# Mutating a minibinder against ribosomal protein L22

The target is 50S ribosomal protein L22, a component of the large ribosomal subunit, from a Candidatus Aenigmatarchaeota archaeon. Its binding site is built largely from loops and adjoining helix, with many lysines and arginines around a few acidic residues.

Target sequence, possibly one domain of the protein: MKTAIAKVTNAAISLKTSRLLLKEIKGKKVGSAKKLLEGMISKKRDIDGQYHTKTTKEILDIVKSAEANAKNKTMNVDRLFIRNARADKAEKRMLAKSRTPHRGRIGKSASIEIVVEER

Starting binder, a helical design of 73 residues: GYEEEVRRDAEYYARRVIRTIINMKIKDRRAFMEQRIEWEREDRKDMYPPEIAKEALDLAIEIMYELYPEVFQ

Folding the sequences together gives this model.
Amino acid sequence: MKTAIAKVTNAAISLKTSRLLLKEIKGKKVGSAKKLLEGMISKKRDIDGQYHTKTTKEILDIVKSAEANAKNKTMNVDRLFIRNARADKAEKRMLAKSRTPHRGRIGKSASIEIVVEER
Amino acid sequence: GYEEEVRRDAEYYARRVIRTIINMKIKDRRAFMEQRIEWEREDRKDMYPPEIAKEALDLAIEIMYELYPEVFQ
Repeated sequence: MKTAIAKVTNAAISLKTSRLLLKEIKGKKVGSAKKLLEGMISKKRDIDGQYHTKTTKEILDIVKSAEANAKNKTMNVDRLFIRNARADKAEKRMLAKSRTPHRGRIGKSASIEIVVEER
Repeated sequence: GYEEEVRRDAEYYARRVIRTIINMKIKDRRAFMEQRIEWEREDRKDMYPPEIAKEALDLAIEIMYELYPEVFQ
């Protein structure tokens, strides 16, 4: 069974929101997942009354990367499904933490992994 | 196993819909639920494995009416 992976480490997006969106797309055809995420960006769709635009754009980019990786492996993109989609707490990078007065300077970050497979 | 996955997914989805109805003070609650189920059925029609996806949504509807009847009165 052929698979392709896209991973982004330390994306500046909320872990909670990422897990919500990833749960919504897991198991779907890649085309259907992209359509859902694009609908949220254009505000034609929502999840629980929320659009989560920043996180949705980031996850859509990762899905597109997994799809591109699958194309490079000569997979049929019309048969690609999101086999696994996970978000993990990212290792924090310090931005002069003790000296910065702004809240949320490195606040929310997540590492995202999306695995697609041809079925 | 399989039945546990179906029930877990169904309970998760049911809680999300109920929470949204309450928090956003949705007035036409049955219509709201029906629209969200229809969106999800369309999104899941190509979802693998399809029988789990379909059974979970059917069960979620039952869970909402059984455990949260006051929401849909």

All structures here, and every verdict on whether a mutation helps, hurts or leaves binding alone, come from computation rather than experiment. Each variant is made from and compared with the parent sequence, meaning the best design up to that point.

## 1. Tyr12Leu + Met24Ile + Asp43Gln + Arg44Leu

This combination is predicted to destabilize the complex and is dropped. In the starting binder, Tyr12 and Met24 of helix 1 rest against target Lys23 and Gly49, respectively. On helix 2, Asp43 touches target Lys28 and forms a salt bridge with target Arg45, while Arg44 lies near the similarly charged Lys28. The variant cannot be placed reliably on the target. Losing the salt bridge may contribute, but the four effects cannot be separated.

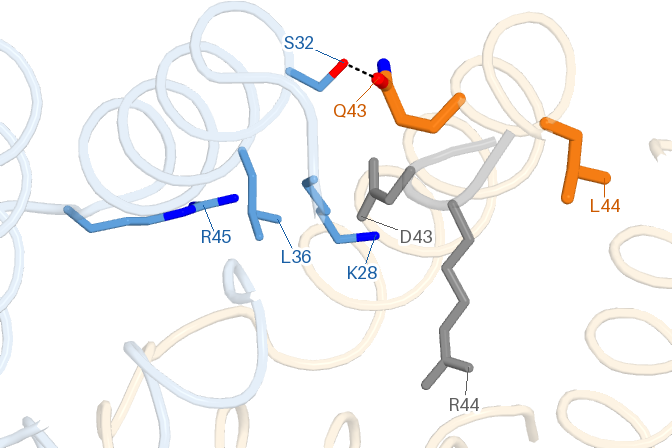
Asp43Gln + Arg44Leu, with old side chains in gray, new ones in orange, and target Lys28, Ser32, Leu36 and Arg45 in blue. Dashes in these pictures mark polar contacts in a single prediction; the discussion ignores those that don't recur across predictions.

## 2. Asp9Met + Tyr12Phe + Asp46Glu + Met47Leu

Predicted affinity is lower with these mutations. In the parent sequence, binder Asp9 has no consistent partner, Tyr12 meets target Lys23, and the loop residues Asp46 and Met47 cover the target stretch from Gly27 to Lys29. No dependable binding mode emerges afterward. Three of the swaps are conservative, so exact shape may matter, although the lost charge at position 9 could too.

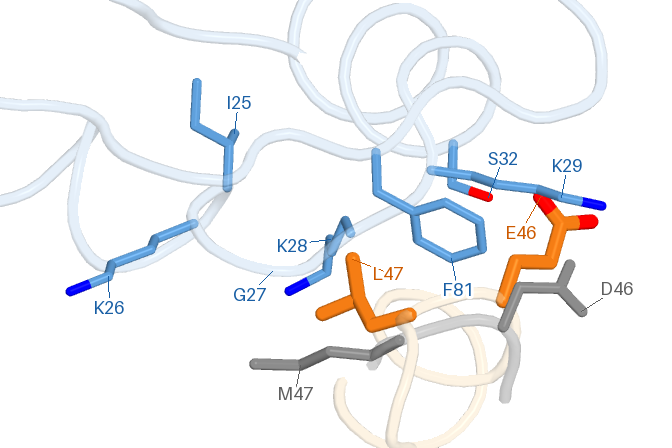
Met47Leu + Asp46Glu, overlaid on the parent's pose beside target Gly27, Lys28, Lys29 and Phe81.

## 3. Arg44Ser

Arg44Ser alone gives a poorer predicted binder. Removing a positive charge next to target Lys28 should ease repulsion, yet the binder's placement becomes uncertain. The contacts do not explain this. One possibility is that arginine supports the binder's own fold near the end of helix 2.

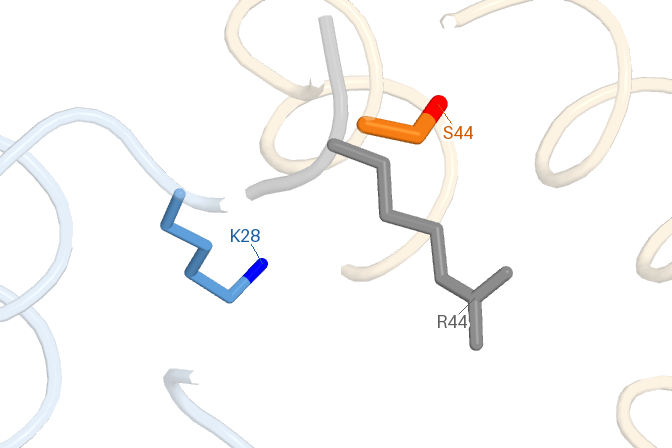
Arg44Ser next to target Lys28.

## 4. Arg16Ala + Arg36Phe + Glu40Lys + Asp46Asn

This variant underperforms in silico. Binder Arg16, Arg36 and Glu40 originally form salt bridges with target Glu24, Asp46 and Lys28, respectively, and the binder's own Asp46 touches target Lys29. The mutations neutralize three charges and reverse another, leaving no well-defined complex. Lost charge complementarity is a reasonable inference for the set as a whole.

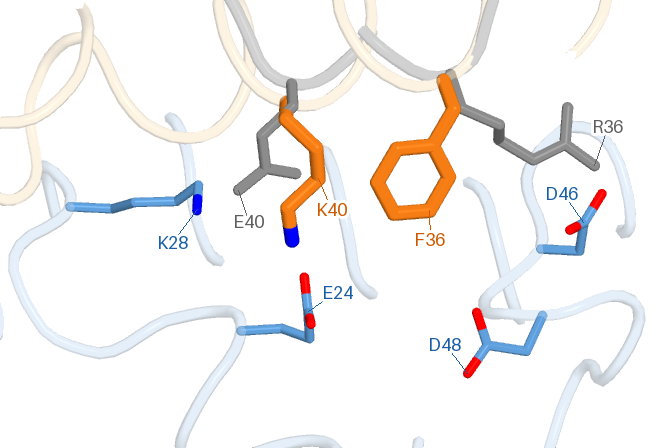
Glu40Lys + Arg36Phe, superimposed on the parent's pose with target Glu24, Lys28, Asp46 and Asp48.

## 5. Arg16Met + Glu40Gln + Arg44Lys

Together these are expected to reduce affinity, so the starting design remains the parent sequence. Binder Arg16 pairs with target Glu24 and leans on target Asp48, while Glu40 pairs with target Lys28. Methionine and glutamine offer comparable shapes without the charges, and lysine at position 44 keeps a positive group. The new contacts are unresolved, but shape alone may be insufficient on such a charged surface.

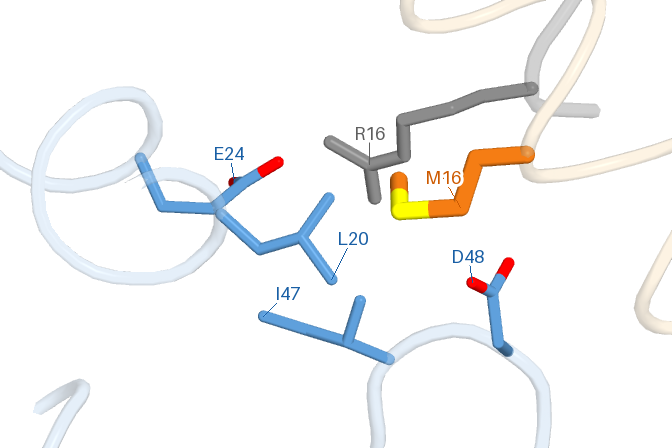
Arg16Met among target Leu20, Glu24, Ile47 and Asp48.

## 6. Phe32Tyr + Arg36His + Glu38Gln + Tyr68Phe

This combination is predicted to stabilize the complex and becomes the parent sequence. On helix 2, binder Phe32 has no regular partner beforehand, and Arg36 forms a salt bridge with target Asp46. Afterward, Tyr32 and His36 both lie against that aspartate and hydrogen-bond to it. Polar rings plausibly suit a loop carboxylate by offering both donors and contact surface. Positions 38 and 68 stay out of the interface, though their share of the gain is unknown.

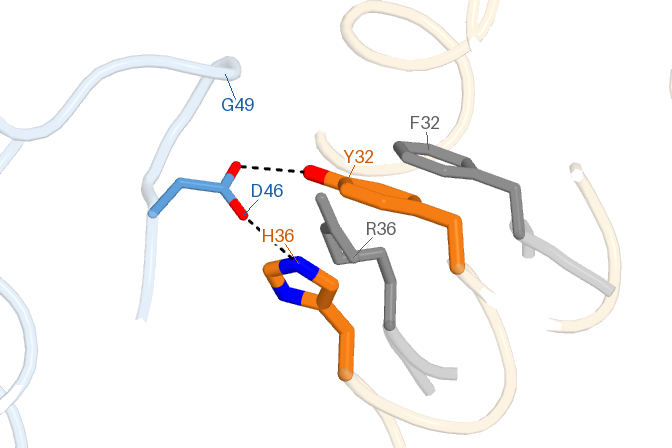
Arg36His + Phe32Tyr beside target Asp46 and Gly49.

## 7. Trp39Tyr

Trp39Tyr lowers predicted affinity. The tryptophan, on binder helix 2, lies along target Lys44 and Arg45, whereas the tyrosine variant has no trustworthy docked position. A broad indole probably covers these long, positively charged side chains better than a smaller ring can.

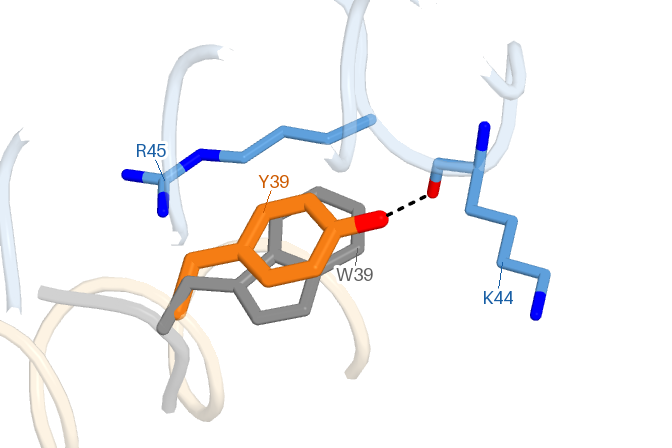
Trp39Tyr with target Lys44 and Arg45.

## 8. Glu40Arg

This charge reversal is expected to reduce affinity. Binder Glu40 sits close to the acidic target Glu24 but, in this parent, forms salt bridges with target Lys28 and Arg45. With arginine, the arrangement of the complex is uncertain. Adding bulk and positive charge between basic neighbors may outweigh any attraction to Glu24.

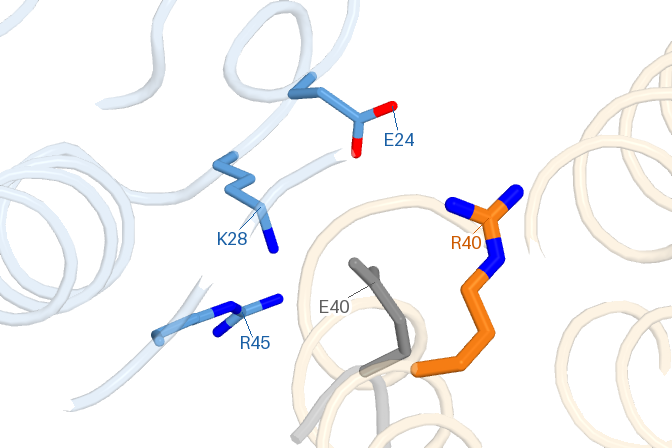
Glu40Arg among target Glu24, Lys28 and Arg45.

## 9. Arg16Ile + Tyr32His + Asp46Glu

The result is a much poorer predicted binder. In the parent sequence, binder Arg16 pairs with target Glu24 and touches Ile47, and Tyr32 hydrogen-bonds to target Asp46. The binder's Asp46 forms a salt bridge with target Lys29 and contacts Phe81. The variant's contacts cannot be assigned with confidence. Isoleucine lacks the charge, histidine is shorter and glutamate is longer, so any of the three could be responsible.

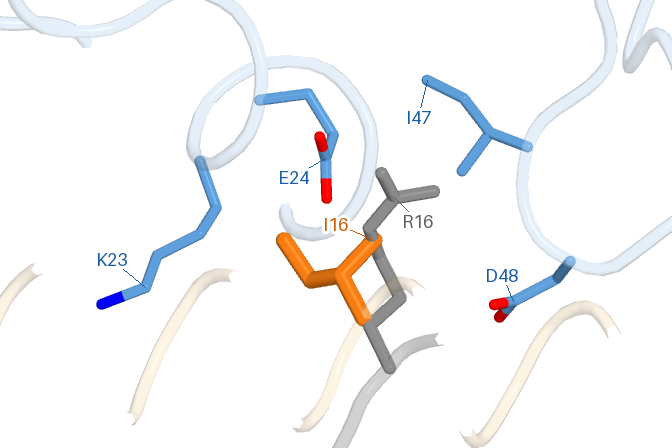
Arg16Ile, overlaid on the parent's pose near target Lys23, Glu24, Ile47 and Asp48.

## 10. Arg16Gln + Glu40Asp + Glu42Ile + Asp46Glu

Predicted affinity is far lower, and variant 6 remains the parent sequence. Glutamine cannot reproduce the salt bridge from binder Arg16 to target Glu24. Binder positions 40 and 46 stay acidic but change their reach toward basic partners, while Glu42 only grazes target Ser32 to begin with. Again no reliable complex is obtained. This variant and the previous one both lose Arg16 and carry Asp46Glu, which makes those changes suspects without isolating either.

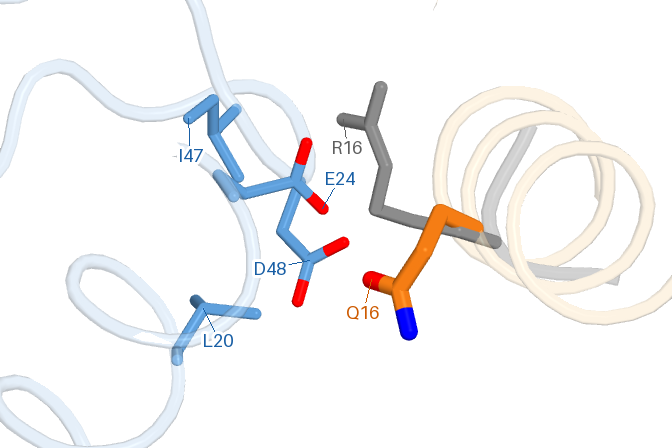
Arg16Gln, superimposed on the parent's pose with target Leu20, Glu24, Ile47 and Asp48.

## 11. Ile61Thr

Ile61Thr outperforms the parent sequence in silico and is carried forward. Neither side chain at this helix 3 position engages the target. Elsewhere, binder Tyr48 picks up a contact with target Arg119, and binder Arg44 no longer crowds target Lys28. A small adjustment in helix packing could produce these shifts, but no direct contact accounts for the gain.

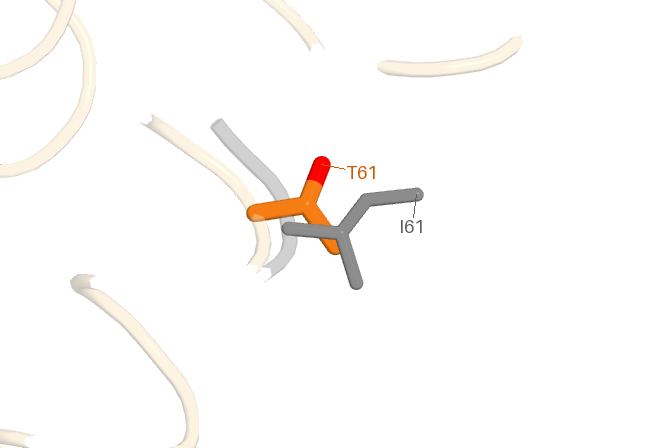
Ile61Thr, with no target residue near enough to draw.

## 12. Tyr12Leu

Tyr12Leu is predicted to destabilize the complex severely. The binder's tyrosine rests against target Lys23, and leucine fails to maintain any target contact. A flat aromatic ring can lie along a lysine's hydrocarbon chain, and the shorter, branched leucine apparently cannot take its place.

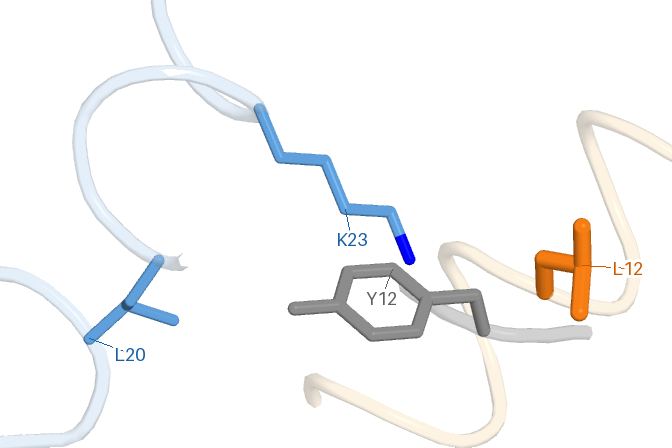
Tyr12Leu beside target Leu20 and Lys23.

## 13. Asn23Glu + Arg30Glu + Pro69Glu

These mutations are expected to enhance affinity greatly, and all three enter the parent sequence. The positions lie one on each helix, and none holds a target contact before or after. Elsewhere, binder Arg16 gains a hydrogen bond to the backbone of target Ile47, His36 also reaches Ile47, and Met24 settles against target Gly49. Meanwhile Arg16 leaves target Asp48, and Glu40 loses its salt bridges to target Lys28 and Arg45.

The binder becomes more negative by four charge units, which may suit this lysine-rich target at longer range. Replacing proline could also affect helix 3, so the cause remains open.

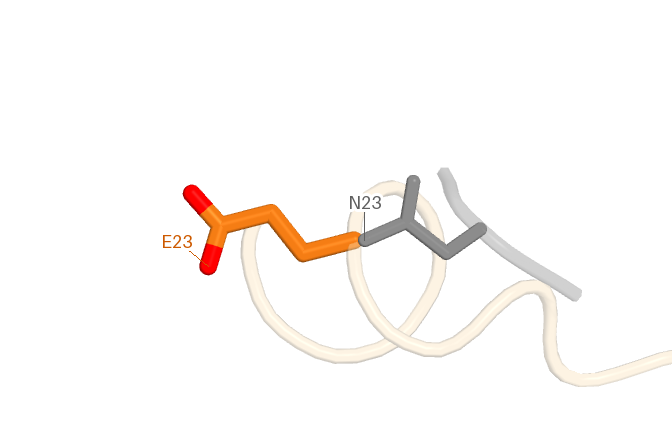
Asn23Glu, with no target residue within drawing distance.

## 14. Tyr12Ile

With Tyr12Ile, predicted affinity falls sharply. The ring that meets target Lys23 is gone, and the binder can no longer be positioned reliably. As with leucine, hydrophobicity alone seems an inadequate substitute for tyrosine's shape and reach.

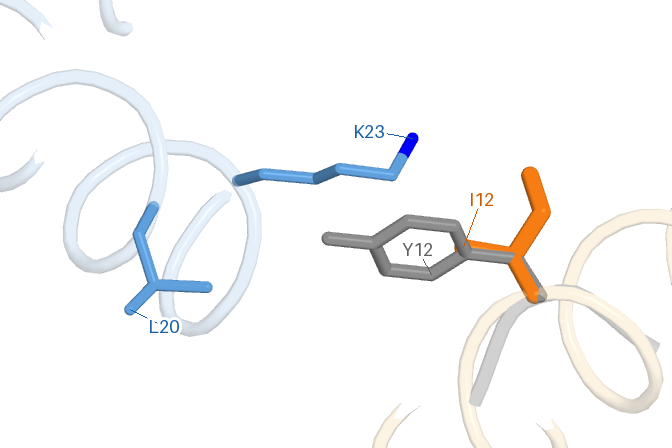
Tyr12Ile, overlaid on the parent's pose next to target Leu20 and Lys23.

## 15. Gly1Ser + Arg8Glu + Tyr12Ile

This variant underperforms by a wide margin in silico. Binder positions 1 and 8 remain outside the interface, and Ile12 loses the contact with target Lys23. Binder Arg16 gains a salt bridge to target Asp48 but gives up its hydrogen bond to Ile47, while Met24 and His36 part from target Gly49 and Ile47. Tyr12Ile is already very costly alone, so it probably dominates, and the added negative charge does not rescue it.

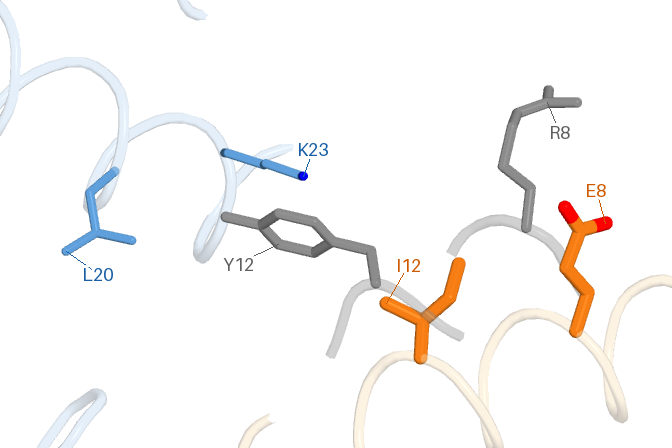
Tyr12Ile + Arg8Glu with target Leu20 and Lys23.

## 16. Glu40Tyr

Glu40Tyr makes a far poorer predicted binder and is not kept. In this parent, binder Glu40 has no salt bridge to the target and lies near the acidic target Glu24. Tyrosine finds no lasting partner there. Binder Arg16 loses its hydrogen bond to target Ile47, and His36 loses its packing against target Asp46 and Ile47. Binder Asp43 gains a salt bridge to target Lys28 but also approaches Glu24. Glutamate's size and charge may therefore help keep the surrounding interface aligned, even without a direct ion pair.

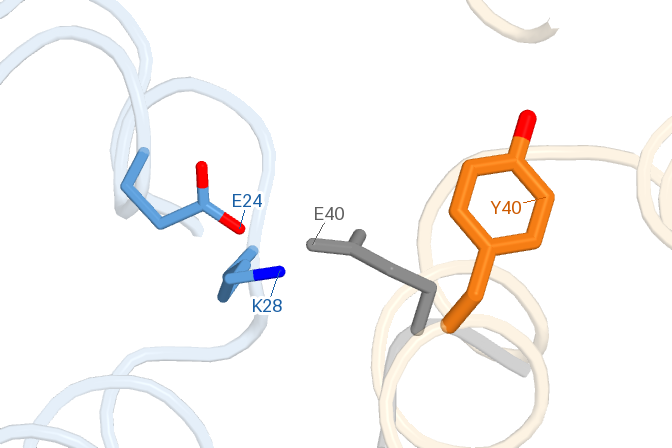
Glu40Tyr near target Glu24 and Lys28.

## The resulting design and what the target wants

The best design is variant 13, a far better predicted binder than the start, with a confidently modelled interface. It carries Asn23Glu + Arg30Glu + Phe32Tyr + Arg36His + Glu38Gln + Ile61Thr + Tyr68Phe + Pro69Glu.

Final sequence: GYEEEVRRDAEYYARRVIRTIIEMKIKDREAYMEQHIQWEREDRKDMYPPEIAKEALDLATEIMYELFEEVFQ

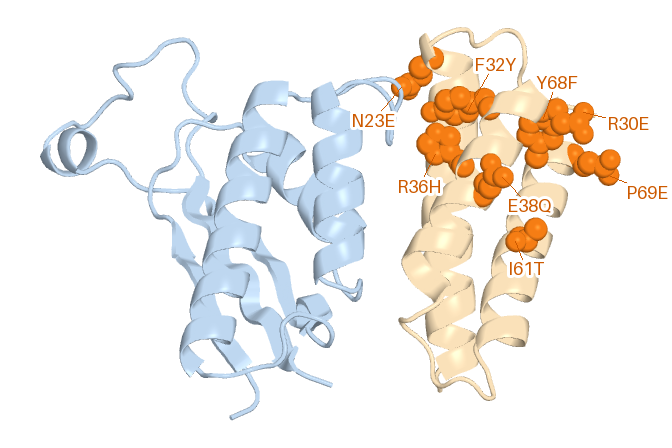
The whole final complex, with the target pale blue, the binder pale orange, and side chains that differ from the start as orange spheres.

On binder helix 1, the predictions favor Tyr12 against target Lys23, whose backbone also hydrogen-bonds with binder Tyr13. They also favor a long, positive side chain at position 16, where arginine reaches target Glu24 and the Ile47 backbone, although it is only ever mutated alongside other residues. Binder Thr20 and Met24 extend this face over target Asp48 and Gly49.

On helix 2, the favored pattern is the polar rings Tyr32 and His36 at target Asp46, the large Trp39 and acidic Asp43 at target Arg45, and glutamate at position 40. In the following loop, binder Asp46 pairs with target Lys29, and Met47 covers target Gly27 and Lys28. Away from the interface, the predictions favor Thr61 and, as a group, glutamates at positions 23, 30 and 69.

They argue against branched aliphatic residues at binder position 12, a smaller ring at 39, and neutralizing several interface charges at once. They also discourage replacing Glu40 or Arg44 merely because a target residue of the same charge is nearby, since every variant that changes either has lower predicted affinity.